Scientist: A small helical binder has to cover greasy side chains on its target without stranding the polar groups between them. How does ours manage that against a protein-lysine N-methyltransferase from Pelagomonadales?

The target is: MSALDNNANDSDSSDGVPEIGLDALRPEALAALLSVKQARETASMDTTALPDDFGMSQFWYTDACADALAAAVRDRGRVAVVSCPTAHRALCRAGDGESVLFEFDARCGVNLGDRFCRYDFTEDFHTKIPSHFEGSFDVVVLDPPYVSRDCLEAFWSFAAWLSRGAAAKVVLTSVVNRPWLRADWGLALTDFELRFTSKLCTPLRAFTDCEEVAKRLGGFAPPED

The starting binder, 63 residues long, is: SWLKELLKNPTKEKKQILELVSKVLDGEIRPNYLFALLEKKDPEKAKFFKKAFFAIYEEIKKN

A model of the two together, with the target as the first chain:
Amino acid sequence: MSALDNNANDSDSSDGVPEIGLDALRPEALAALLSVKQARETASMDTTALPDDFGMSQFWYTDACADALAAAVRDRGRVAVVSCPTAHRALCRAGDGESVLFEFDARCGVNLGDRFCRYDFTEDFHTKIPSHFEGSFDVVVLDPPYVSRDCLEAFWSFAAWLSRGAAAKVVLTSVVNRPWLRADWGLALTDFELRFTSKLCTPLRAFTDCEEVAKRLGGFAPPED
Amino acid sequence: SWLKELLKNPTKEKKQILELVSKVLDGEIRPNYLFALLEKKDPEKAKFFKKAFFAIYEEIKKN
Repeated sequence: MSALDNNANDSDSSDGVPEIGLDALRPEALAALLSVKQARETASMDTTALPDDFGMSQFWYTDACADALAAAVRDRGRVAVVSCPTAHRALCRAGDGESVLFEFDARCGVNLGDRFCRYDFTEDFHTKIPSHFEGSFDVVVLDPPYVSRDCLEAFWSFAAWLSRGAAAKVVLTSVVNRPWLRADWGLALTDFELRFTSKLCTPLRAFTDCEEVAKRLGGFAPPED
Repeated sequence: SWLKELLKNPTKEKKQILELVSKVLDGEIRPNYLFALLEKKDPEKAKFFKKAFFAIYEEIKKN
């Protein structure tokens, strides 16, 4: 126990797995719990009947959606893709050889070599991310895993560090962030429709500060009143 | 009634699963990130959580 207290994966943050009061359950979740014979059965210790990756592909963007995101940011210089492996794969499919994926799940980096960098938004990127990435990108795509402003601010700070001057930004997040994204970061909502492989899709929208990227994403949405 | 049974003898793990399903459905957290985090901390618990999560998630799709 002594000499090898290596903290390579030691996050002191407890924010990754929140705790709950049952009063917070939405009606849809409550309705599902009324039908949870499977949930009780899967609470057993017998996990051999299900594959290890059961159902996770349901939460990816469709290939068509990812291709449209890639098309919107291509040919504008070097692209940093933060937390969006499907968009990075779409850029690679389109022949891009210069973009870099920054992602928490190292499994997404298999066969990417130098075009992958592990990124944990709860860690200080100045100490964890190789310094040669500083100021190296002309477009930054951000797909933060939480809707909270704190998470978006961590992503935004990292994007500023990655940016070569006035890099174009694309942010994929909830419309609830729309007013302050516009007011504080100059990010305007586009008409782009994000599509997931799952029918229970999260209501995410695409925001950008770049007129040309917005055109490729269907234009800016009407101004809010 | 089954809510009454759950509330009488809830396990901490069952409460955590229900909350996380709710947060995913509300769009507060992306499930791929959540599962990657759980797998890093405790791979066996993550397998259990994924199976329980998807059982609940599939029931919600039916409604």

Colleague: Every structure and outcome here is computed, with no affinity measured. At the start, binder Arg30 pairs with target Asp143, while Pro31 and Tyr33 in the binder's third helix lie against aromatic rings.

Scientist: Is a mutant with Leu25→Met and Ala36→Gly a stronger or weaker binder than the starting design?

Colleague: Far weaker, by prediction. Leu25 makes a backbone hydrogen bond to target Arg26, and Ala36 rests on target Phe104 and Asp105. The mutant has no reliable placement. Glycine may cost packing and helix stability, but either swap could be responsible.

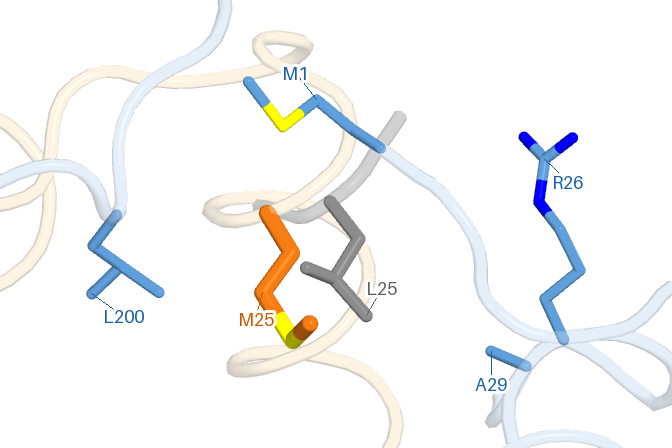
Leu25→Met near target Arg26, Ala29 and Leu200, with the old side chain gray, the new one orange and target residues blue. Each close-up shows one of several predicted models, with close polar atoms joined by dashes; the text goes by what most predictions agree on, which may be fewer bonds.

Scientist: What do Glu19→Asp, Asn32→Asp, Leu37→Ile and Lys40→Leu do to complex formation?

Colleague: They are predicted to disfavor it. The binder shifts, position 19 nearly loses target Ile20, and position 37 leaves target Phe104. Asp32 still meets target Met56. Leu40 picks up Phe104 and removes a positive charge near target Arg118, but the combination still falls short.

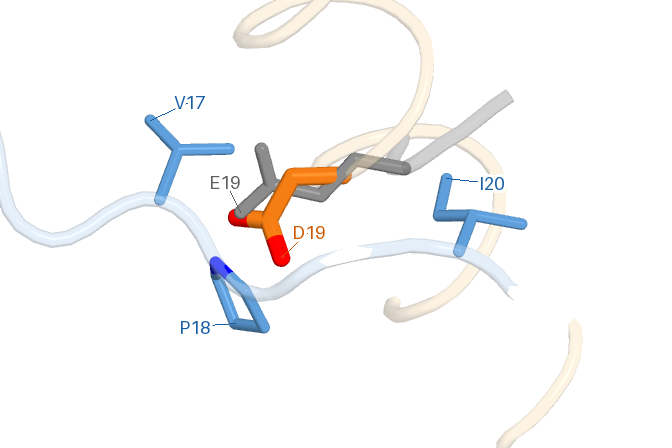
Glu19→Asp near target Val17, Pro18 and Ile20, with the old binder laid onto the new pose.

Scientist: Your verdict on Pro31→Ile: help, hindrance or neither?

Colleague: A large predicted hindrance. Pro31 lies against target Phe59, and with isoleucine no dependable pose emerges. Proline's compact ring suits the start of a helix, so greasiness alone probably cannot replace it.

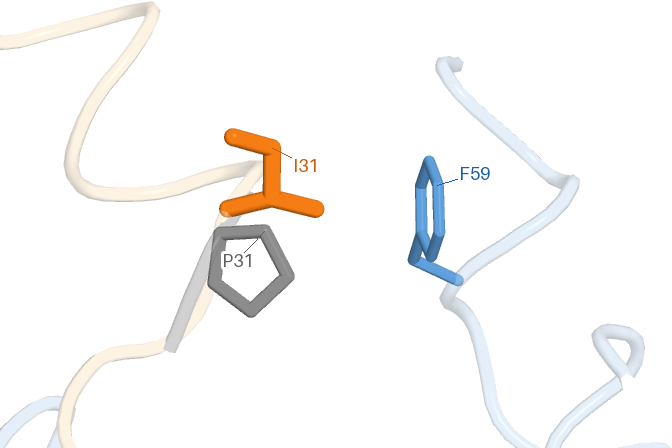
Pro31→Ile beside target Phe59.

Scientist: Does Ala36→Leu bind more strongly or more weakly?

Colleague: Much more weakly, the prediction says. The snug contact with target Phe104 and Asp105 gives way to an uncertain placement. I infer that there is room for a methyl group and little more.

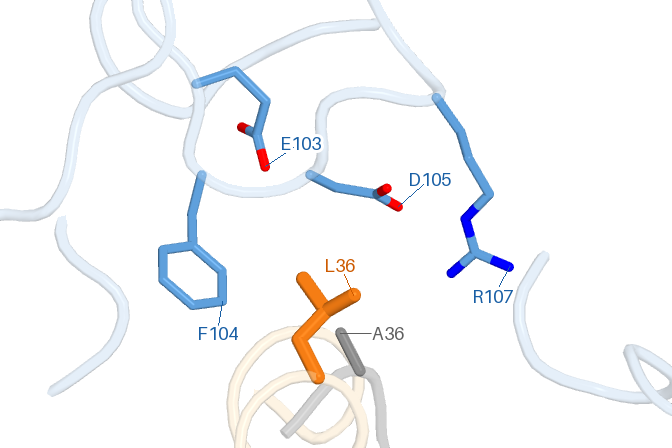
Ala36→Leu among target Glu103, Phe104, Asp105 and Arg107.

Scientist: How would Asn32→Arg with Tyr57→Glu affect the complex?

Colleague: Its formation is predicted to be favored, making this the best design so far. Asn32 lay against target Met56. Arg32 reaches target Trp60 and Pro85, hydrogen-bonds to the Ser83 backbone and forms a salt bridge with Glu103. That suits a long side chain with a charged tip.

In the fourth helix, Glu57 keeps tyrosine's contacts with target Ser198 and Leu200 but loses Phe59. The binder also shifts, bringing its Phe53 onto Ser198 and Leu200, so the swaps share the credit.

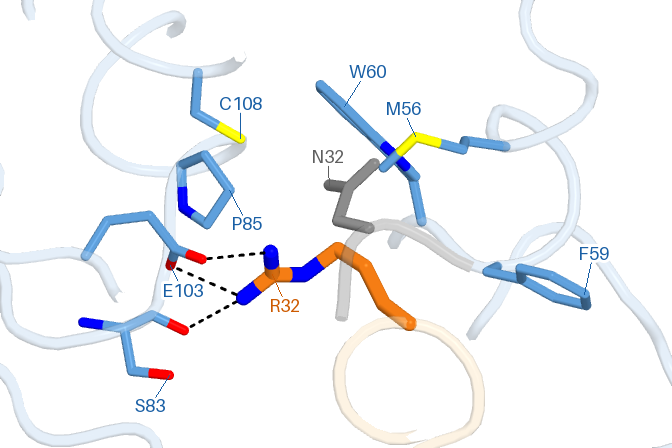
Asn32→Arg among target Met56, Trp60, Ser83, Pro85 and Glu103.

Scientist: On that new background, does Leu25→Ile help or hinder?

Colleague: It is a predicted help, and we carry it forward. Leu25, in the second helix, now rests on target Leu200. Isoleucine keeps that contact and adds backbone hydrogen bonding with target Thr202 as the pose adjusts. Branching closer to the main chain may position the backbone better.

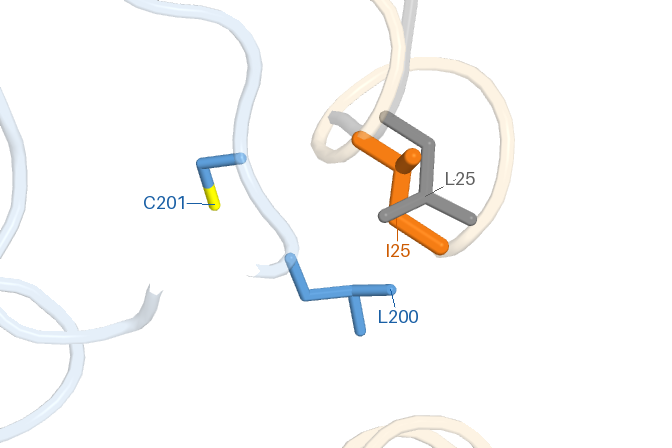
Leu25→Ile beside target Leu200 and Cys201, with the old binder laid onto the new pose.

Scientist: Is Asp26→Thr stronger or weaker than the best design so far?

Colleague: Neither, it is predicted to be about on par, so Asp26 stays. The pose moves, but either residue only grazes target Thr202, which may explain why the charge matters little.

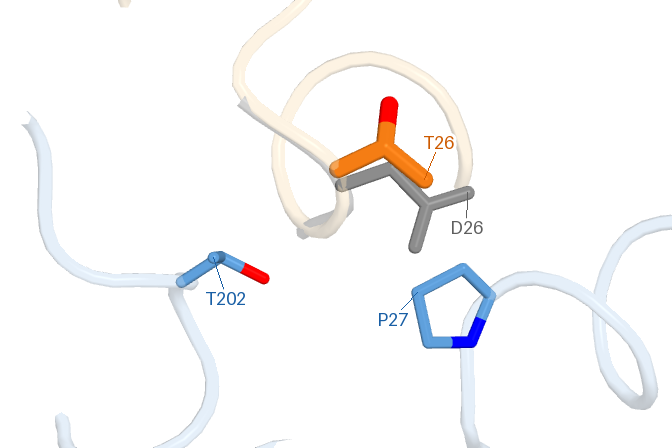
Asp26→Thr near target Pro27 and Thr202, with the old binder laid onto the new pose.

Scientist: What do you predict for Lys14→Glu, Val21→Ile, Asp26→Thr and Phe35→Tyr together?

Colleague: Complex formation is predicted to be favored, and all four swaps enter the best design so far. Positions 14 and 21 make no lasting target contact, and position 26 remains peripheral. Tyr35 covers target Met56 and Phe59 as phenylalanine did. A shift brings binder Lys40 against target Phe104, but the contacts don't reveal which swap matters.

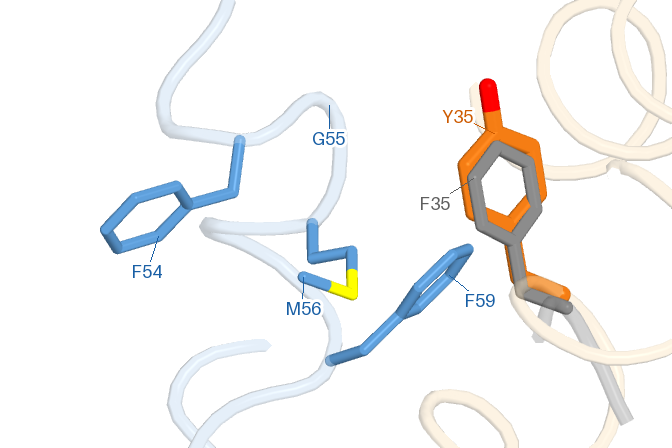
Phe35→Tyr beside target Met56 and Phe59, with the old binder laid onto the new pose.

Scientist: And your verdict on Ile25→Leu, Pro31→Ile, Arg32→Asn and Glu57→Tyr?

Colleague: A predicted hindrance. Leu25 leaves target Leu200 and Thr202 for Ala29 and Leu33. Ile31 keeps target Phe59 but trades Phe196 for Met56. Asn32 bonds to the Phe59 backbone in place of arginine's network, and Tyr57 lacks the hydrogen bond to target Ser198. Three swaps reverse earlier gains, so Ile31 cannot take all the blame.

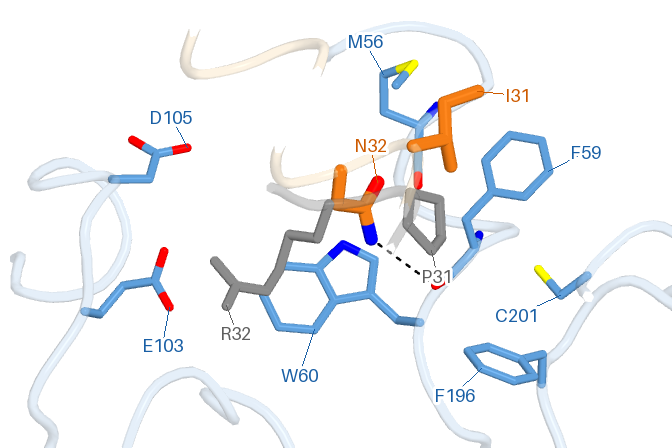
Arg32→Asn and Pro31→Ile near target Met56, Phe59, Trp60, Glu103 and Phe196.

Scientist: Would Lys8→Asn with Pro31→Asn be stronger or weaker?

Colleague: Far weaker in the prediction. Asn8, in a loop previously clear of the target, hydrogen-bonds to target Lys37. Asn31 keeps target Phe59 but loses Phe196, and binder Tyr35 slips off target Met56. A polar amide probably suits those rings poorly, though this pair doesn't isolate it.

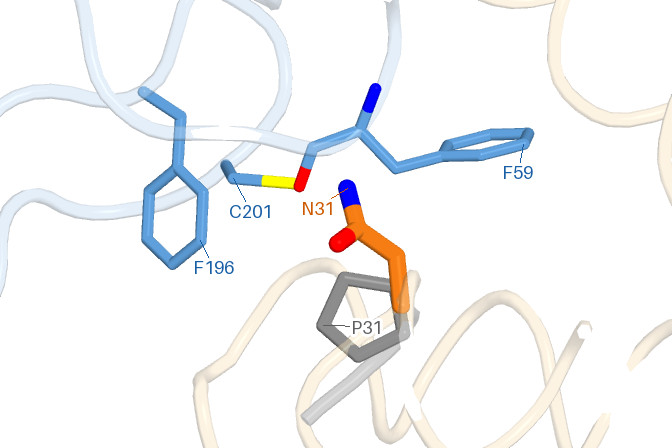
Pro31→Asn near target Phe59, Phe196 and Cys201.

Scientist: What happens to complex formation with Phe53→Val?

Colleague: It is predicted to be disfavored. From the fourth helix, Phe53 spans target Phe59, Ser198, Leu200 and Cys201. Valine reaches only Phe59, and binder Tyr35 loses that ring as the pose shifts. The patch seems to need a broad hydrophobic side chain.

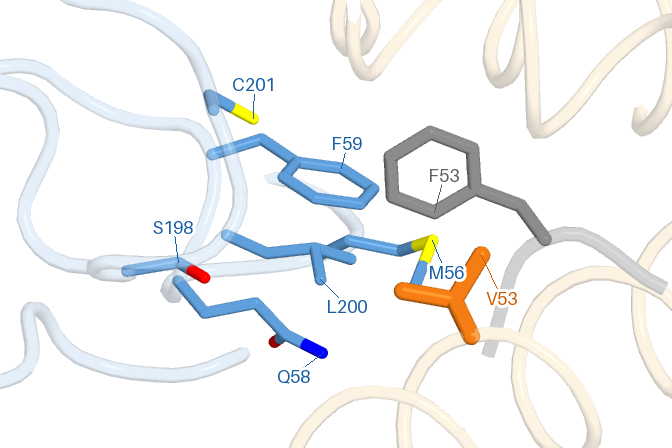
Phe53→Val among target Phe59, Ser198, Leu200 and Cys201.

Scientist: Are Lys4→Arg and Val24→Leu a help or a hindrance?

Colleague: A hindrance, as modelled. Arg4, in the first helix, gains a hydrogen bond to the backbone of target Glu19, where lysine had no steady partner. Position 24 only brushes target Cys201 either way. Binder Lys40 loses target Phe104, but with other contacts gained, the cause is unclear.

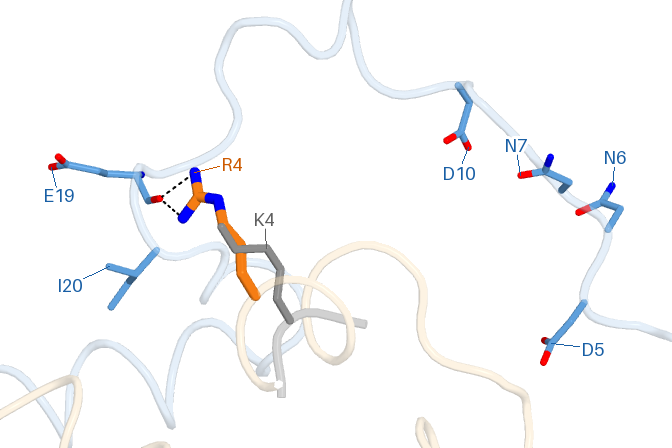
Lys4→Arg near target Asp5, Asp10, Glu19 and Ile20.

Scientist: Is Arg30→Phe a stronger or weaker binder?

Colleague: It is predicted to be far weaker. From the loop before the third helix, Arg30 forms a salt bridge with target Asp143 and hydrogen-bonds to Tyr61 and the backbones of Pro144 and Leu172. Phenylalanine keeps the packing on target Pro145 and Leu204, and the backbone bond to Pro145, but none of those polar side-chain interactions. It probably covers oxygens without replacing their hydrogen-bond partners.

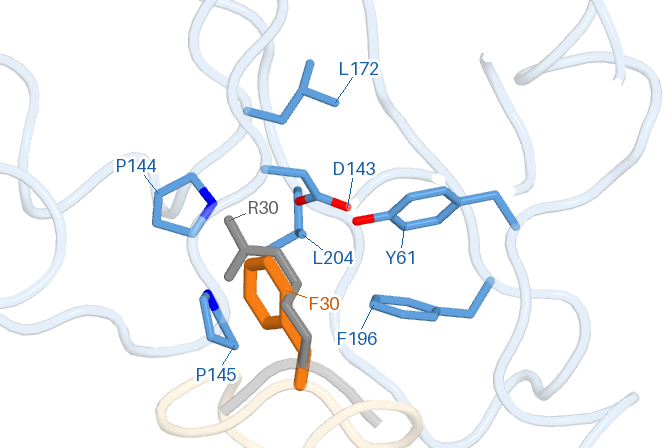
Arg30→Phe among target Tyr61, Asp143, Pro144, Pro145, Leu172 and Leu204.

Scientist: How does the complex fare with Lys8→Ser, Tyr33→Met, Phe54→Gly and Ile56→Trp?

Colleague: Its formation is predicted to be disfavored. Met33 retains target Phe104 and Pro145 but loses Phe121 and Tyr146. Gly54 gives up target Ala49 and Gln58. Trp56 meets target Leu200 as isoleucine did, and position 8 stays out of contact. Losing the two binder rings is a plausible cause, though I can't separate them.

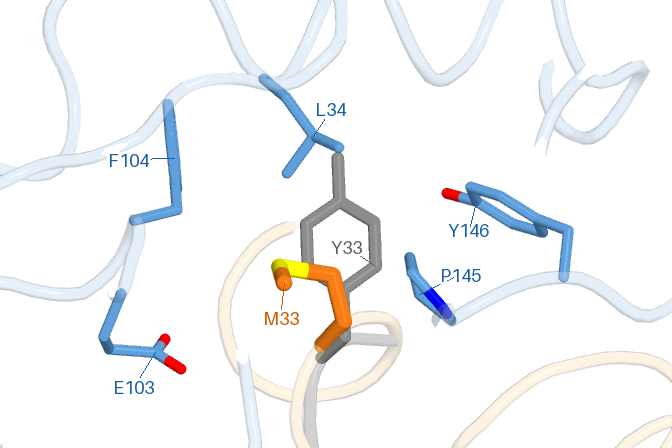
Tyr33→Met near target Phe104, Pro145 and Tyr146, with the old binder laid onto the new pose.

Scientist: Do Pro10→Ala and Glu14→Gln help or hinder?

Colleague: Neither, really, by prediction, so we don't keep them. The pose shifts, but neither position holds a target contact before or after.

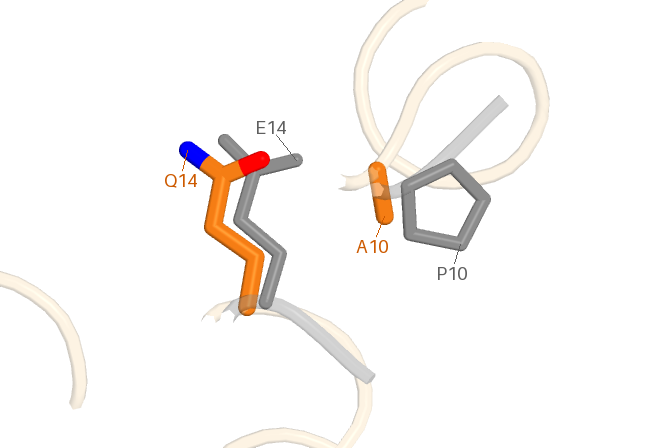
Glu14→Gln and Pro10→Ala, with the old binder laid onto the new pose and no target residue close enough to draw.

Scientist: Stronger or weaker with Gly27→Glu, Pro31→Glu, Lys40→Thr and Phe54→Tyr?

Colleague: Much weaker, as computed. Beforehand, Gly27 skims target Val147, Pro31 meets Phe59 and Phe196, Lys40 meets Phe104, and Phe54 meets Ala49 and Gln58. The mutant finds no trustworthy pose. A charge against the rings beside position 31 is one suspect among several.

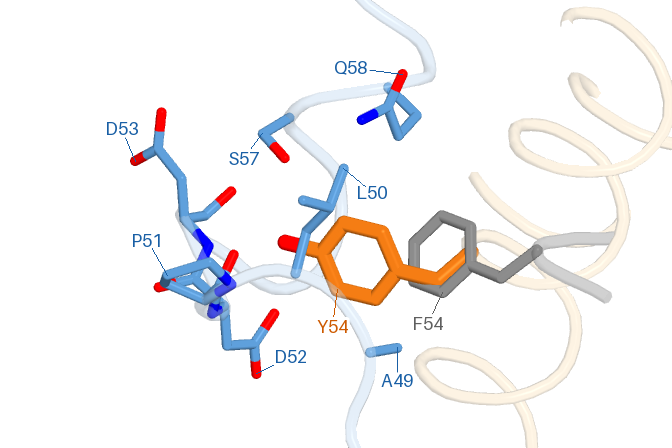
Phe54→Tyr near target Ala49, Asp52 and Gln58, with the mutant laid onto the earlier design's pose.

Scientist: What is the effect of Ser1→Asn, Pro10→Glu, Arg32→Ile and Tyr33→Phe on complex formation?

Colleague: It is predicted to be disfavored. Asn1 loses target Leu4, and Glu10 just brushes target Lys37. Ile32 keeps target Trp60 but loses Pro85, Ser83 and the Glu103 salt bridge. Phe33 keeps most of tyrosine's neighbors but misses target Phe121. I suspect these central losses outweigh new packing near the binder's N-terminus.

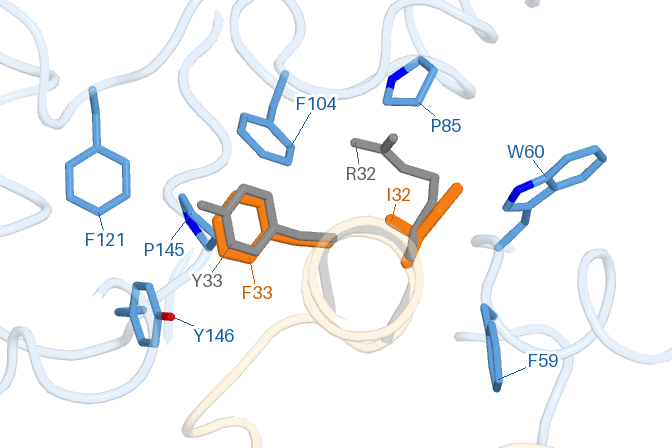
Arg32→Ile and Tyr33→Phe near target Trp60, Pro85, Phe104, Phe121 and Tyr146.

Scientist: What is your verdict on Lys4→Ala with Pro31→His?

Colleague: A large predicted hindrance. Lys4 has no lasting target contact to lose, whereas Pro31 sits against target Phe59 and Phe196. No convincing pose results, and the bulkier, more polar histidine is the likelier cause.

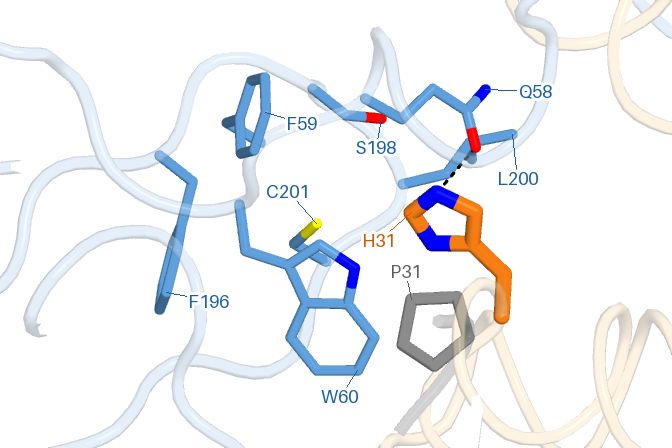
Pro31→His near target Phe59, Trp60, Phe196 and Leu200.

Scientist: Which design comes out best overall?

Colleague: The one carrying Lys14→Glu, Val21→Ile, Leu25→Ile, Asp26→Thr, Asn32→Arg, Phe35→Tyr and Tyr57→Glu. It is predicted to bind far better than the start, with a confidently modelled interface.

Its sequence is: SWLKELLKNPTKEEKQILELISKVITGEIRPRYLYALLEKKDPEKAKFFKKAFFAIEEEIKKN

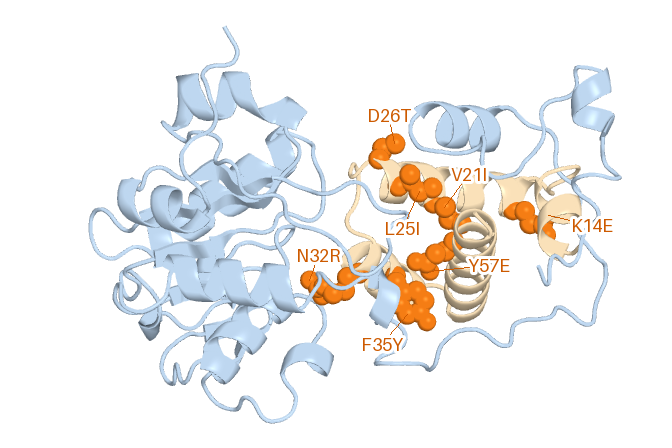
The whole final complex, with the target pale blue, the binder pale orange and side chains that differ from the start as orange spheres.

Scientist: So what does this target want from a binder?

Colleague: The predictions favor a core of binder Arg30, Pro31, Arg32 and Tyr33. The arginines answer target Asp143 and Glu103 and the nearby backbone oxygens. Proline fits against target Phe59 and Phe196, and tyrosine spans Phe104, Phe121, Pro145 and Tyr146.

Around that core, they favor Ile25 by target Leu200 and Thr202, a small Ala36 against Phe104, and a broad Phe53 between Phe59 and Leu200. The best design also has Tyr35 over target Met56 and Glu57 bonded to Ser198. Those two, like Arg32 and Tyr33, were only changed alongside other swaps, so their individual roles are less certain.

The predictions argue against replacing Pro31, enlarging Ala36, shrinking Phe53 or trading either arginine for a purely greasy side chain.